Side-chain edits in a minibinder against a bacterial universal stress protein

The starting design was a 65-residue minibinder that laid two of its strands against strands of a bacterial universal stress protein.

Target sequence: MSRFKKILATTDLSPESFSAVSFAGHLAREQGGKLSVLHVPHSTSLVYTDFAPPIDMINIDAAIEKAARERLEKWVKRHLHELKDVEVIVRPGITHETICEVASEIDADLIVMATHGRKGLGHLVLGSVTERVLRDAPCPVLVIKPPKPVVESSPA

Starting binder: MPEPEYEVEVYGEEWVERNGKRLRVRRVRVGGRPLVRIEAERDGISLYVPDRPEEVERFIDLLAQ

A model of the two together, with the target as the first chain:
């Protein structure tokens, strides 16, 4: 029976995506596989200056990346402590391209990601990132629709 | 906030029972790429694999555990 040996879970640091990472952790433990967790941060240095972006925008991107890495590492340590050697990857880029590139680089045999499902109207609908990953993924993709949100009762 | 933008073409469907679980197996196209979507009757988990019988069987077994 084939087992997943190298699982790549992706997160945008939202609660929905963390539920997908938790499931990937469960799979890795059950399969005896290795888990890598990827976050693709946005870049603020998208600039049309015809040369290098301003220094302060480069420093802001570095700070955002560092903060994202620290937050993700802390989350992994707190919530995936039963797994050994969880690799945390934070890599700027175009989200779907970066996911597929990292999956190829680590030779992943499964990508795990969250997506939002729309209403149960009988149509199968995918978010933009998920659709693009599915088009180009080098391996199977497990897509998790998070549980329905608590009825929109969050106070403003 | 981006709306869900992509309706997935479904061109085949069957149900499989494995280890007491019902799984829905659908043939889909995502951006023209043929895939097999396997979903267990639980918390919205679906798996997309290439349309290869050996792979499909392997992943049915995975989701039926």
């Amino acid at each position: 029976m084939s087992r997943f040996k190298k699982i790549l879970a992706t997160t945008d640091l939202s609660p929905e995506s963390f539920s997908a990472v938790s499931f990937a952790g469960h799979l890795a433990r059950e399969q005896g596989g290795k888990l890598s967790v990827l976050h693709v941060p946005h870049s603020t240095s998208l600039v049309y200056t015809d040369f290098a972006p301003p220094i302060d925008m480069i420093n802001i991107d570095a700070a955002i990346e560092k903060a994202a890495r620290e937050r993700l590492e802390k989350w992994v340590k707190r919530h995936l402590h039963e797994l050994k050697d969880v690799e945390v990857i934070v890599r700027p880029g175009i989200t779907h391209e970066t996911i597929c590139e990292v999956a190829s680089e680590i030779d992943a045999d499964l990508i795990v990601m969250a997506t939002h499902g729309r209403k149960g109207l009988g149509h199968l609908v995918l978010g933009s990132v998920t659709e693009r990953v599915l088009r180009d993924a080098p391996c199977p993709v497990l897509v998790i629709k998070p549980p329905k949100p608590v009825v929109e009762s969050s106070p403003a | 906030m981006p709306e869900p933008e992509y309706e997935v073409e479904v061109y085949g469907e069957e149900w499989v029972e494995r280890n007491g679980k019902r799984l829905r197996v659908r043939r889909v196209r995502v951006g023209g790429r043929p895939l097999v979507r396997i979903e267990a009757e639980r918390d919205g988990i679906s798996l997309y694999v290439p349309d290869r019988p050996e792979e499909v069987e392997r992943f049915i077994d995975l989701l039926a555990q």

At one edge, binder Tyr6 and Val8 formed backbone hydrogen bonds with target Leu126 and Leu124. At the other, binder Gly44, Ser46 and Tyr48 paired with target Lys145, Val143 and Val141. Binder Val30, Arg33, Leu35 and Tyr48 gathered around the target's helical Leu134, while the binder's helix rested on target Phe4. Every structure and binding effect described here was computed, not measured. Each round edited the best binder so far, called the incumbent.

Round 1 combined Y48V and R58T. Binder Tyr48 had packed against target Leu134 and Val143, and Arg58 against target Ser2. The pair was evaluated for binding, and the prediction was strongly unfavorable. No reliable pose emerged. Valine may have been too short to replace the ring, although the two edits were not separated.

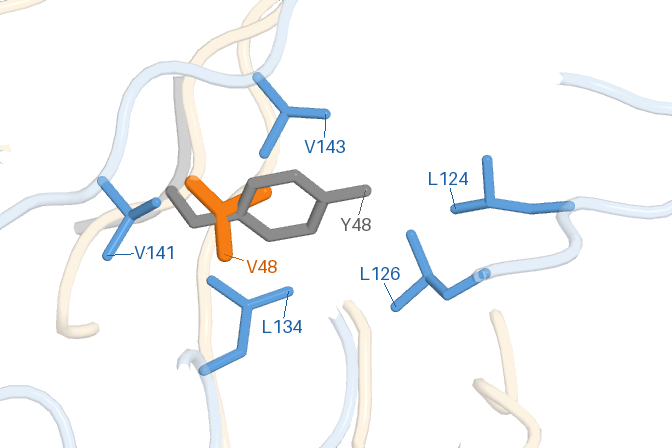
Y48V laid onto the earlier pose near target Leu134, Val141 and Val143, with the old side chain gray, the new one orange and target residues blue. Only one of the repeated predictions is pictured each time, with dashes for its possible hydrogen bonds; the discussion ignores those that don't recur across predictions.

Round 2 tried Y48I with V49W, changing the same tyrosine and its neighbor, which had touched target Pro140. Together they were predicted to weaken binding. Ile48 kept its backbone bond and target Leu134 but lost Val143, while Trp49 spread across target Pro138, Cys139 and Pro140. That wider coverage apparently did not repay the packing lost along the target strand.

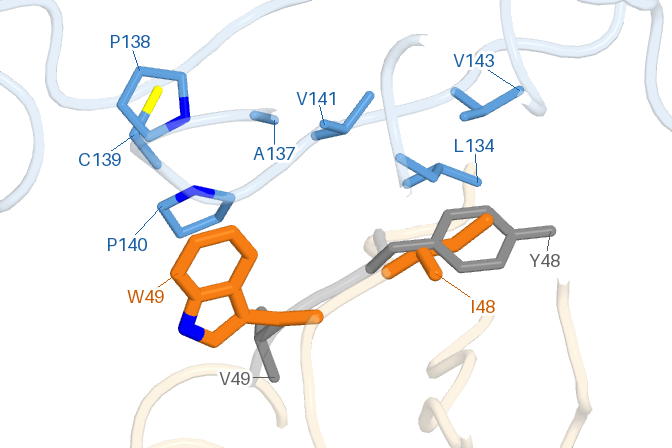
Y48I and V49W beside target Leu134, Pro138, Cys139, Pro140 and Val143.

Round 3 introduced E5Y and G44N. Binder Glu5 had only grazed target Val125 and Leu126, and Gly44, in a loop, had bonded to the backbone of target Lys145. According to the model, the pair likely enhanced binding, and it became the incumbent. Tyr5 lay against target His116, Arg118, Val125 and Gly127 and bonded to the His116 backbone, while Asn44 added a hydrogen bond to the Lys145 backbone. Either could have supplied the gain.

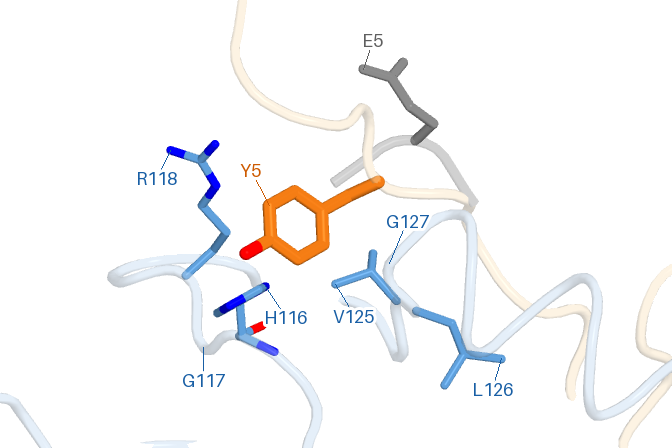
E5Y among target His116, Arg118, Val125 and Gly127.

Round 4 made V49A alone, shortening the side chain on target Pro140. Computed affinity improved over the incumbent, and the edit was kept. Ala49 still touched Pro140, and binder Tyr5 lost its bond to target His116. These contacts did not explain the gain, though a methyl group may have fitted more easily against the proline.

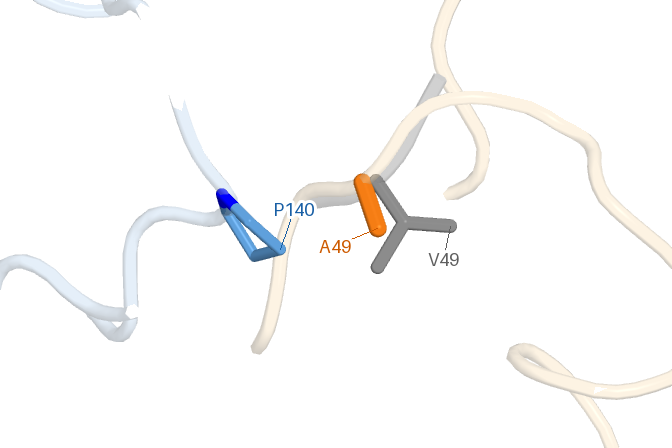
V49A against target Pro140.

Round 5 tested R37E, reversing the charge of a strand residue that had rested on target Leu124. The predicted effect on binding was about neutral, and the incumbent stayed. Glu37 formed a salt bridge with target Lys145 but left Leu124, and binder Val30 lost target Leu126. The new ion pair may simply have offset the lost packing.

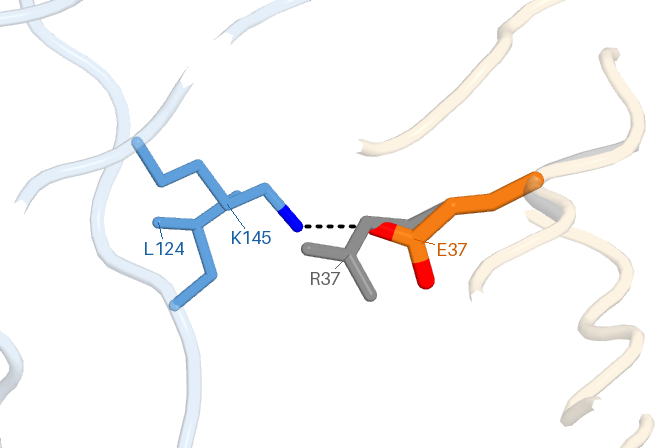
R37E with target Leu124 and Lys145.

Round 6 combined M1H, R37Q and L47V. Binder Met1 had made no lasting contact, Arg37 had touched target Leu124, and Leu47 had touched target Leu142. The set strengthened predicted binding and was carried forward. Gln37 and Val47 kept the same partners, and His1 stayed free. In the binder's helix, Arg58 gained target Phe4 and Phe59 gained target Leu110. Perhaps the smaller valine let the helix settle closer, but no edit was isolated.

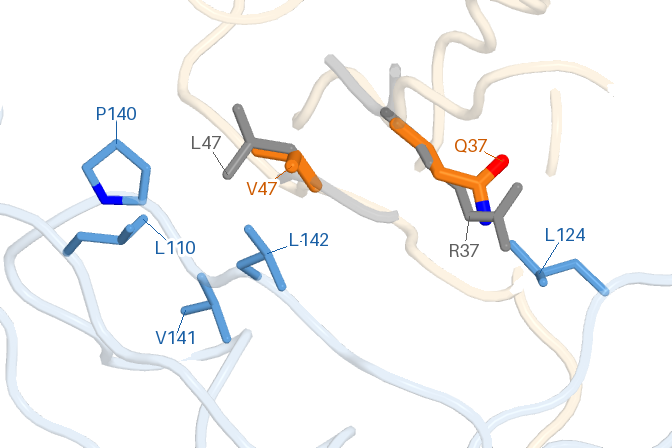
L47V and R37Q near target Leu110, Leu124 and Leu142.

Round 7 paired L35F with I45M. Binder Leu35 had sat on target Leu134, and Ile45 on target Phe23 and Leu142. The model indicated that binding likely diminished, so both were dropped. Phe35 still met Leu134 and Met45 extended to target Ile144, but binder Asn44 stopped packing against target Lys145. The ring may have crowded the space around Leu134, though this round alone could not assign the loss.

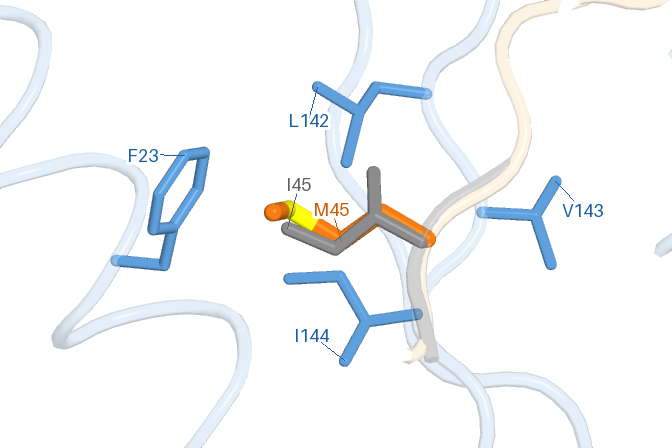
I45M beside target Phe23, Leu142 and Ile144.

Round 8 made Y5E and Y6E. Binder Tyr5 had covered target His116 through Arg118 and Val125, while Tyr6 had paired with target Leu126 and touched Ser128 and Glu131. In silico, affinity was on par with the incumbent, which was retained. Glu5 had no stable partner, and Glu6 kept only target Glu131. So small a response to so much lost contact suggested that neither ring was essential.

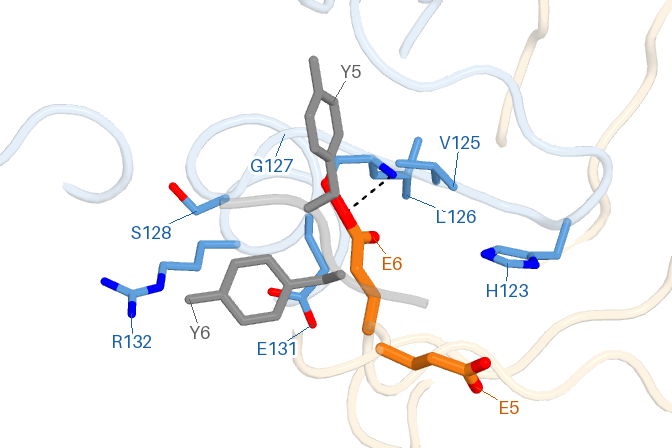
Y6E and Y5E near target Val125, Leu126, Ser128 and Glu131.

Round 9 joined the reversions H1M and V47L to F59K. Binder His1 had been free, Val47 had touched target Leu142, and Phe59 had met target Phe4, Leu110 and Pro140. The computed verdict on binding was unfavorable. Lys59 lost Leu110, and binder Arg58 lost Phe4, undoing the contacts gained in round 6. A charge probably suited this nonpolar patch poorly, but restoring Leu47 could also have been responsible.

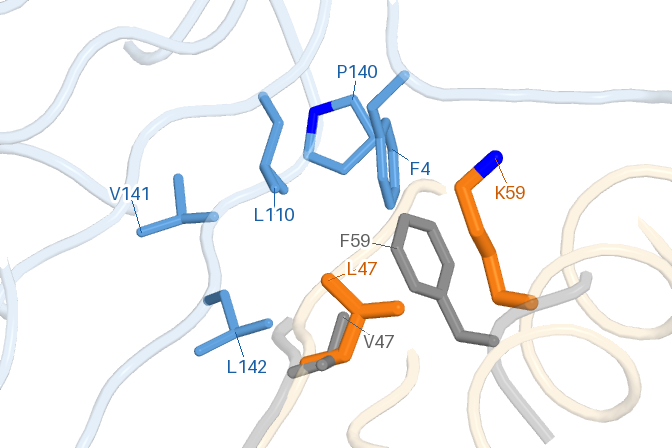
F59K and V47L with target Phe4, Leu110, Pro140 and Leu142.

Round 10 brought Y6N, R33W and N44E. Binder Tyr6 had lain on target Ser128 and Glu131, Arg33 had hydrogen-bonded to the backbone of target Leu134, Arg135 and Ala137, and Asn44 had held target Lys145. These edits were expected to weaken binding greatly. Asn6 bonded to Glu131, but Trp33 merely leaned on Arg135, and Glu44 retained only its backbone pairing. The lost arginine bonds were a plausible cause, since tryptophan cannot match that spread of donors.

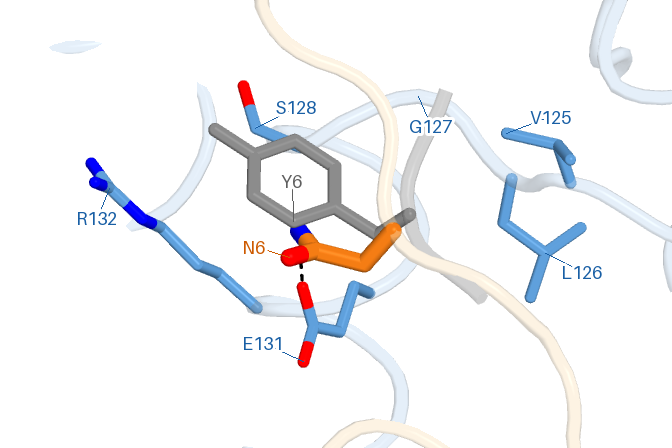
Y6N beside target Leu126, Ser128 and Glu131.

Round 11 combined G31S, Q37P and F59H. Binder Gly31 had brushed target Glu131 and Arg135, Gln37 had touched target Leu124, and Phe59 had occupied the patch around target Leu110. By the model's account, binding likely fell sharply. Ser31 bonded to Glu131, but Pro37 nearly left Leu124, and His59 kept only target Pro140. Proline, which lacks an amide hydrogen, may have disturbed its strand, and the more polar histidine may have compounded the damage.

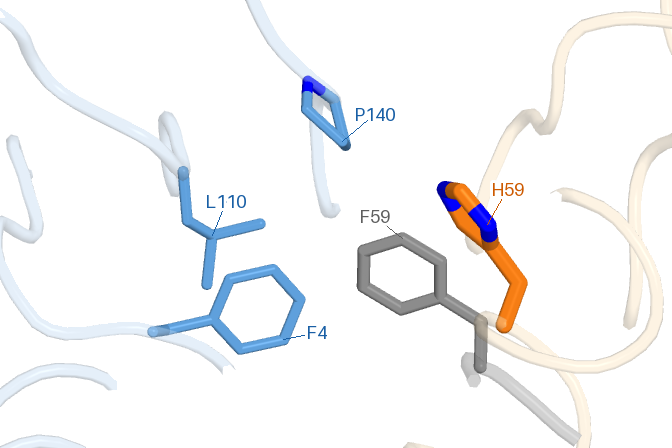
F59H with target Phe4, Leu110 and Pro140.

Round 12 tried Y6K, R33Y and Y48M. Binder Tyr6 had touched target Ser128 and Glu131, Arg33 had held the backbone at the end of that helix, and Tyr48 had bridged target Leu134 and Val143. Modelled affinity declined far below the incumbent's. Lys6 made a salt bridge with Glu131, but Tyr33 made none of the arginine's hydrogen bonds. Met48 moved to target Leu124 and Leu126 and gave up its pairing with target Val141. Those losses probably outweighed the new bridge.

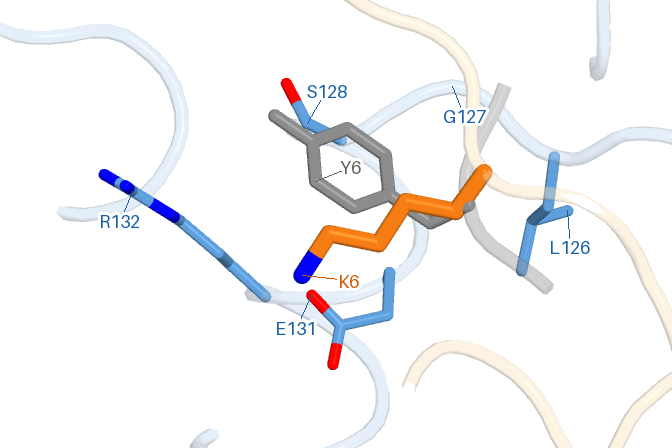
Y6K near target Leu126, Ser128 and Glu131.

Round 13 made V28K, Y48L and L62G. Binder Val28 had scarcely reached target Leu124, Tyr48 had covered target Leu134 and Val143, and Leu62 had rested on target Phe4. The prediction for binding was strongly unfavorable, and the variant could not be placed with confidence. Loss of the ring, a charge near a leucine and a helix-loosening glycine were all possible causes.

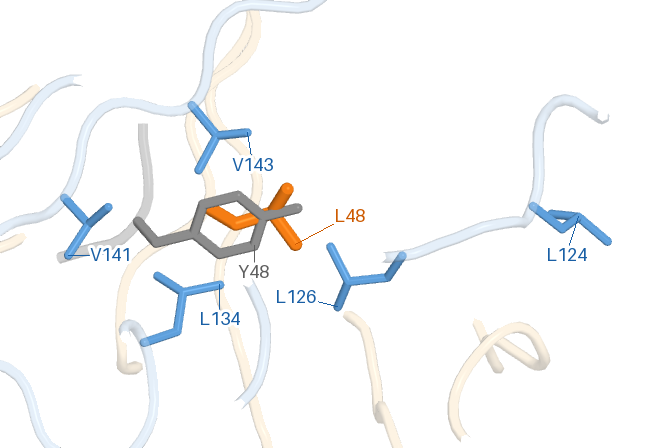
Y48L with target Leu134, Val141 and Val143.

Round 14 introduced H1F, Y6F and V8I. Binder His1 had lacked a partner, Tyr6 had packed against target Ser128 and Glu131, and Val8 against target Leu124 and Leu126. The edits left predicted binding about as it was and were not kept. Phe6 and Ile8 preserved the packing and backbone bonds, Phe1 stayed free, and binder Arg26 gained target Leu124. The tyrosine hydroxyl thus seemed dispensable.

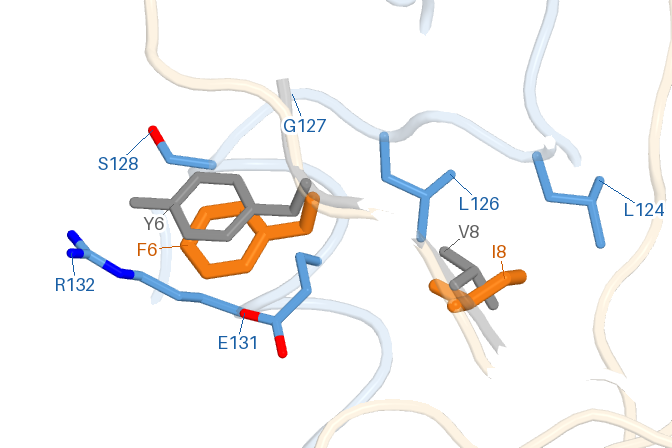
Y6F and V8I along target Leu124, Leu126, Ser128 and Glu131.

Round 15 tested I45M alone, at the position facing target Phe23 and Leu142. The model suggested that it likely had little effect on binding, and Ile45 stayed. Met45 again added target Ile144, while binder Asn44 again lost packing with target Lys145 and binder Leu35 lost target Leu134. Because methionine was tolerated by itself, the decline in round 7 pointed toward L35F.

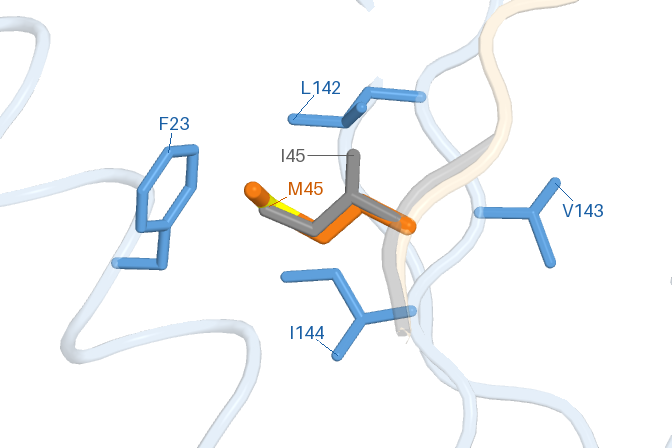
I45M against target Phe23, Leu142 and Ile144.

Round 16 made R33F, replacing the arginine that had bonded to the backbone of target Leu134, Arg135 and Ala137. In silico, affinity dropped steeply relative to the incumbent. Phe33 retained packing against Arg135 but could donate no side-chain hydrogen bonds. Carbonyl groups at the end of a helix lack their usual partners, and arginine probably capped them. This single edit supported the same reading of rounds 10 and 12.

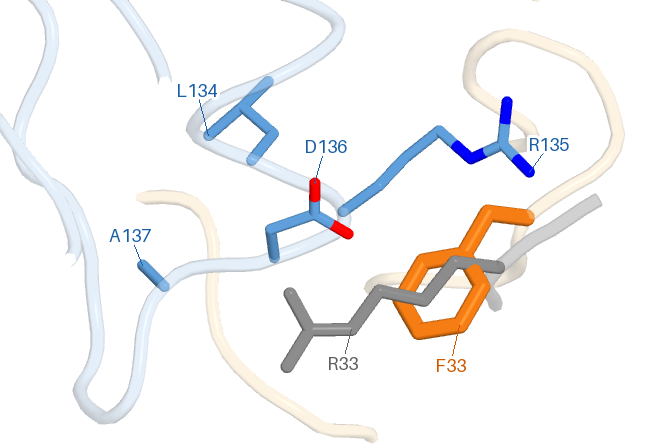
R33F beside target Leu134, Arg135, Asp136 and Ala137.

Round 17 tested L35Y, changing the leucine that had rested on target Leu134. Its effect on binding was computed to be strongly unfavorable. Tyr35 touched Leu134 and bonded to its backbone, but binder Arg33 lost its bonds to target Leu134 and Ala137, and binder Val30 lost Leu134. The larger side chain appeared to gain its bond by displacing its neighbors, consistent with the crowding suspected for phenylalanine.

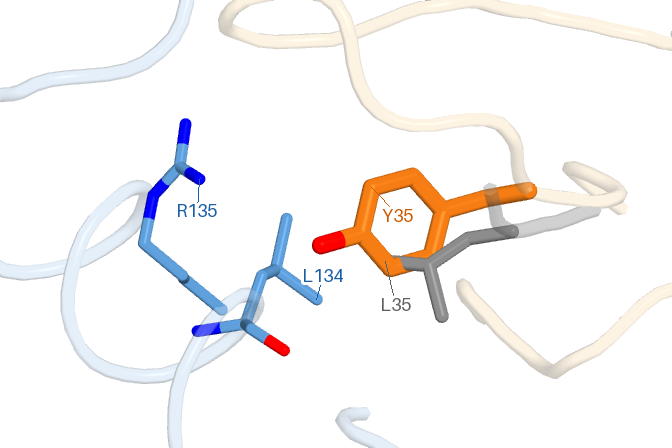
L35Y with target Leu134 and Arg135.

Round 18 combined I45P, R58E and L62Y. Binder Ile45 had touched target Phe23 and Leu142, Arg58 had met target Ser2 and Phe4, and Leu62 had shared Phe4. The set was predicted to weaken binding. Glu58 formed a salt bridge with target Arg3, and Tyr62 added target Leu27. Pro45 kept its packing, but adjacent Asn44 lost its backbone pairing with target Lys145. Proline may have distorted the strand, though its effect was not isolated.

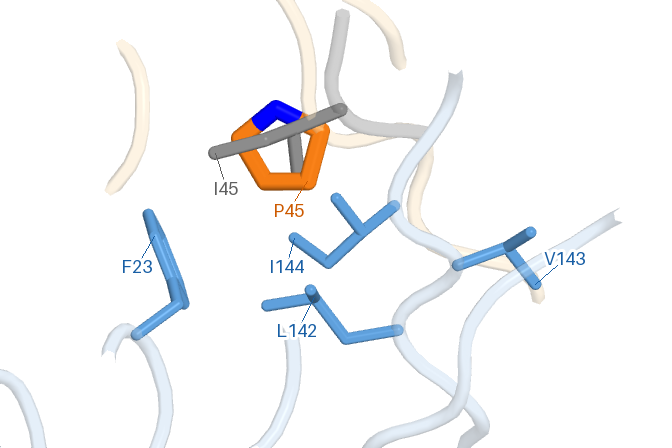
I45P near target Phe23, Leu142 and Ile144.

The best design overall was the incumbent from round 6, carrying M1H, E5Y, R37Q, G44N, L47V and V49A. It was predicted to bind far better than the starting design, and its interface was modelled with confidence.

Final binder: HPEPYYEVEVYGEEWVERNGKRLRVRRVRVGGRPLVQIEAERDNISVYAPDRPEEVERFIDLLAQ

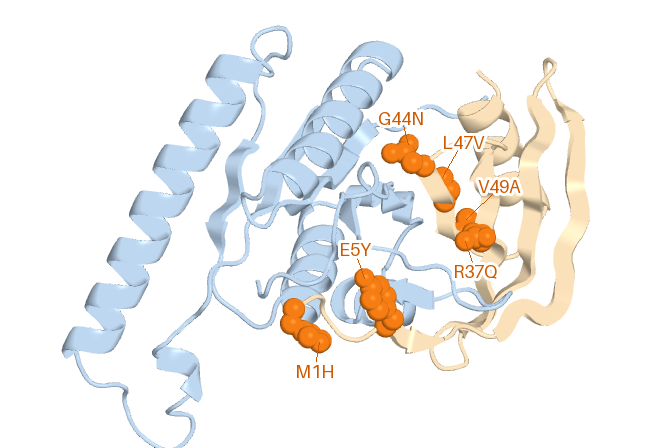
The final complex, with the target pale blue, the binder pale orange and the side chains that differ from the start as orange spheres.

The predictions favored a binder that paired its backbone with both target segments, Leu124 to Leu126 and Val141 to Lys145, and fitted closely around target Leu134. The clearest preferences were arginine at binder position 33, to bond with the end of the target helix, and leucine rather than an aromatic ring at 35. Tyrosine at 48 and phenylalanine at 59 also appeared to carry the interface, although they were only replaced alongside other edits. Alanine was preferred to valine at 49, and either isoleucine or methionine served at 45. Binder Gln37, Asn44 and Val47 belonged to favorable combinations, while the side chains at 1, 5 and 6 seemed more forgiving. The predictions disfavored aromatic residues at 33 and combinations that put proline in the contacting strands or a polar residue at 59, and they did not reward new salt bridges that came with lost packing or backbone bonds.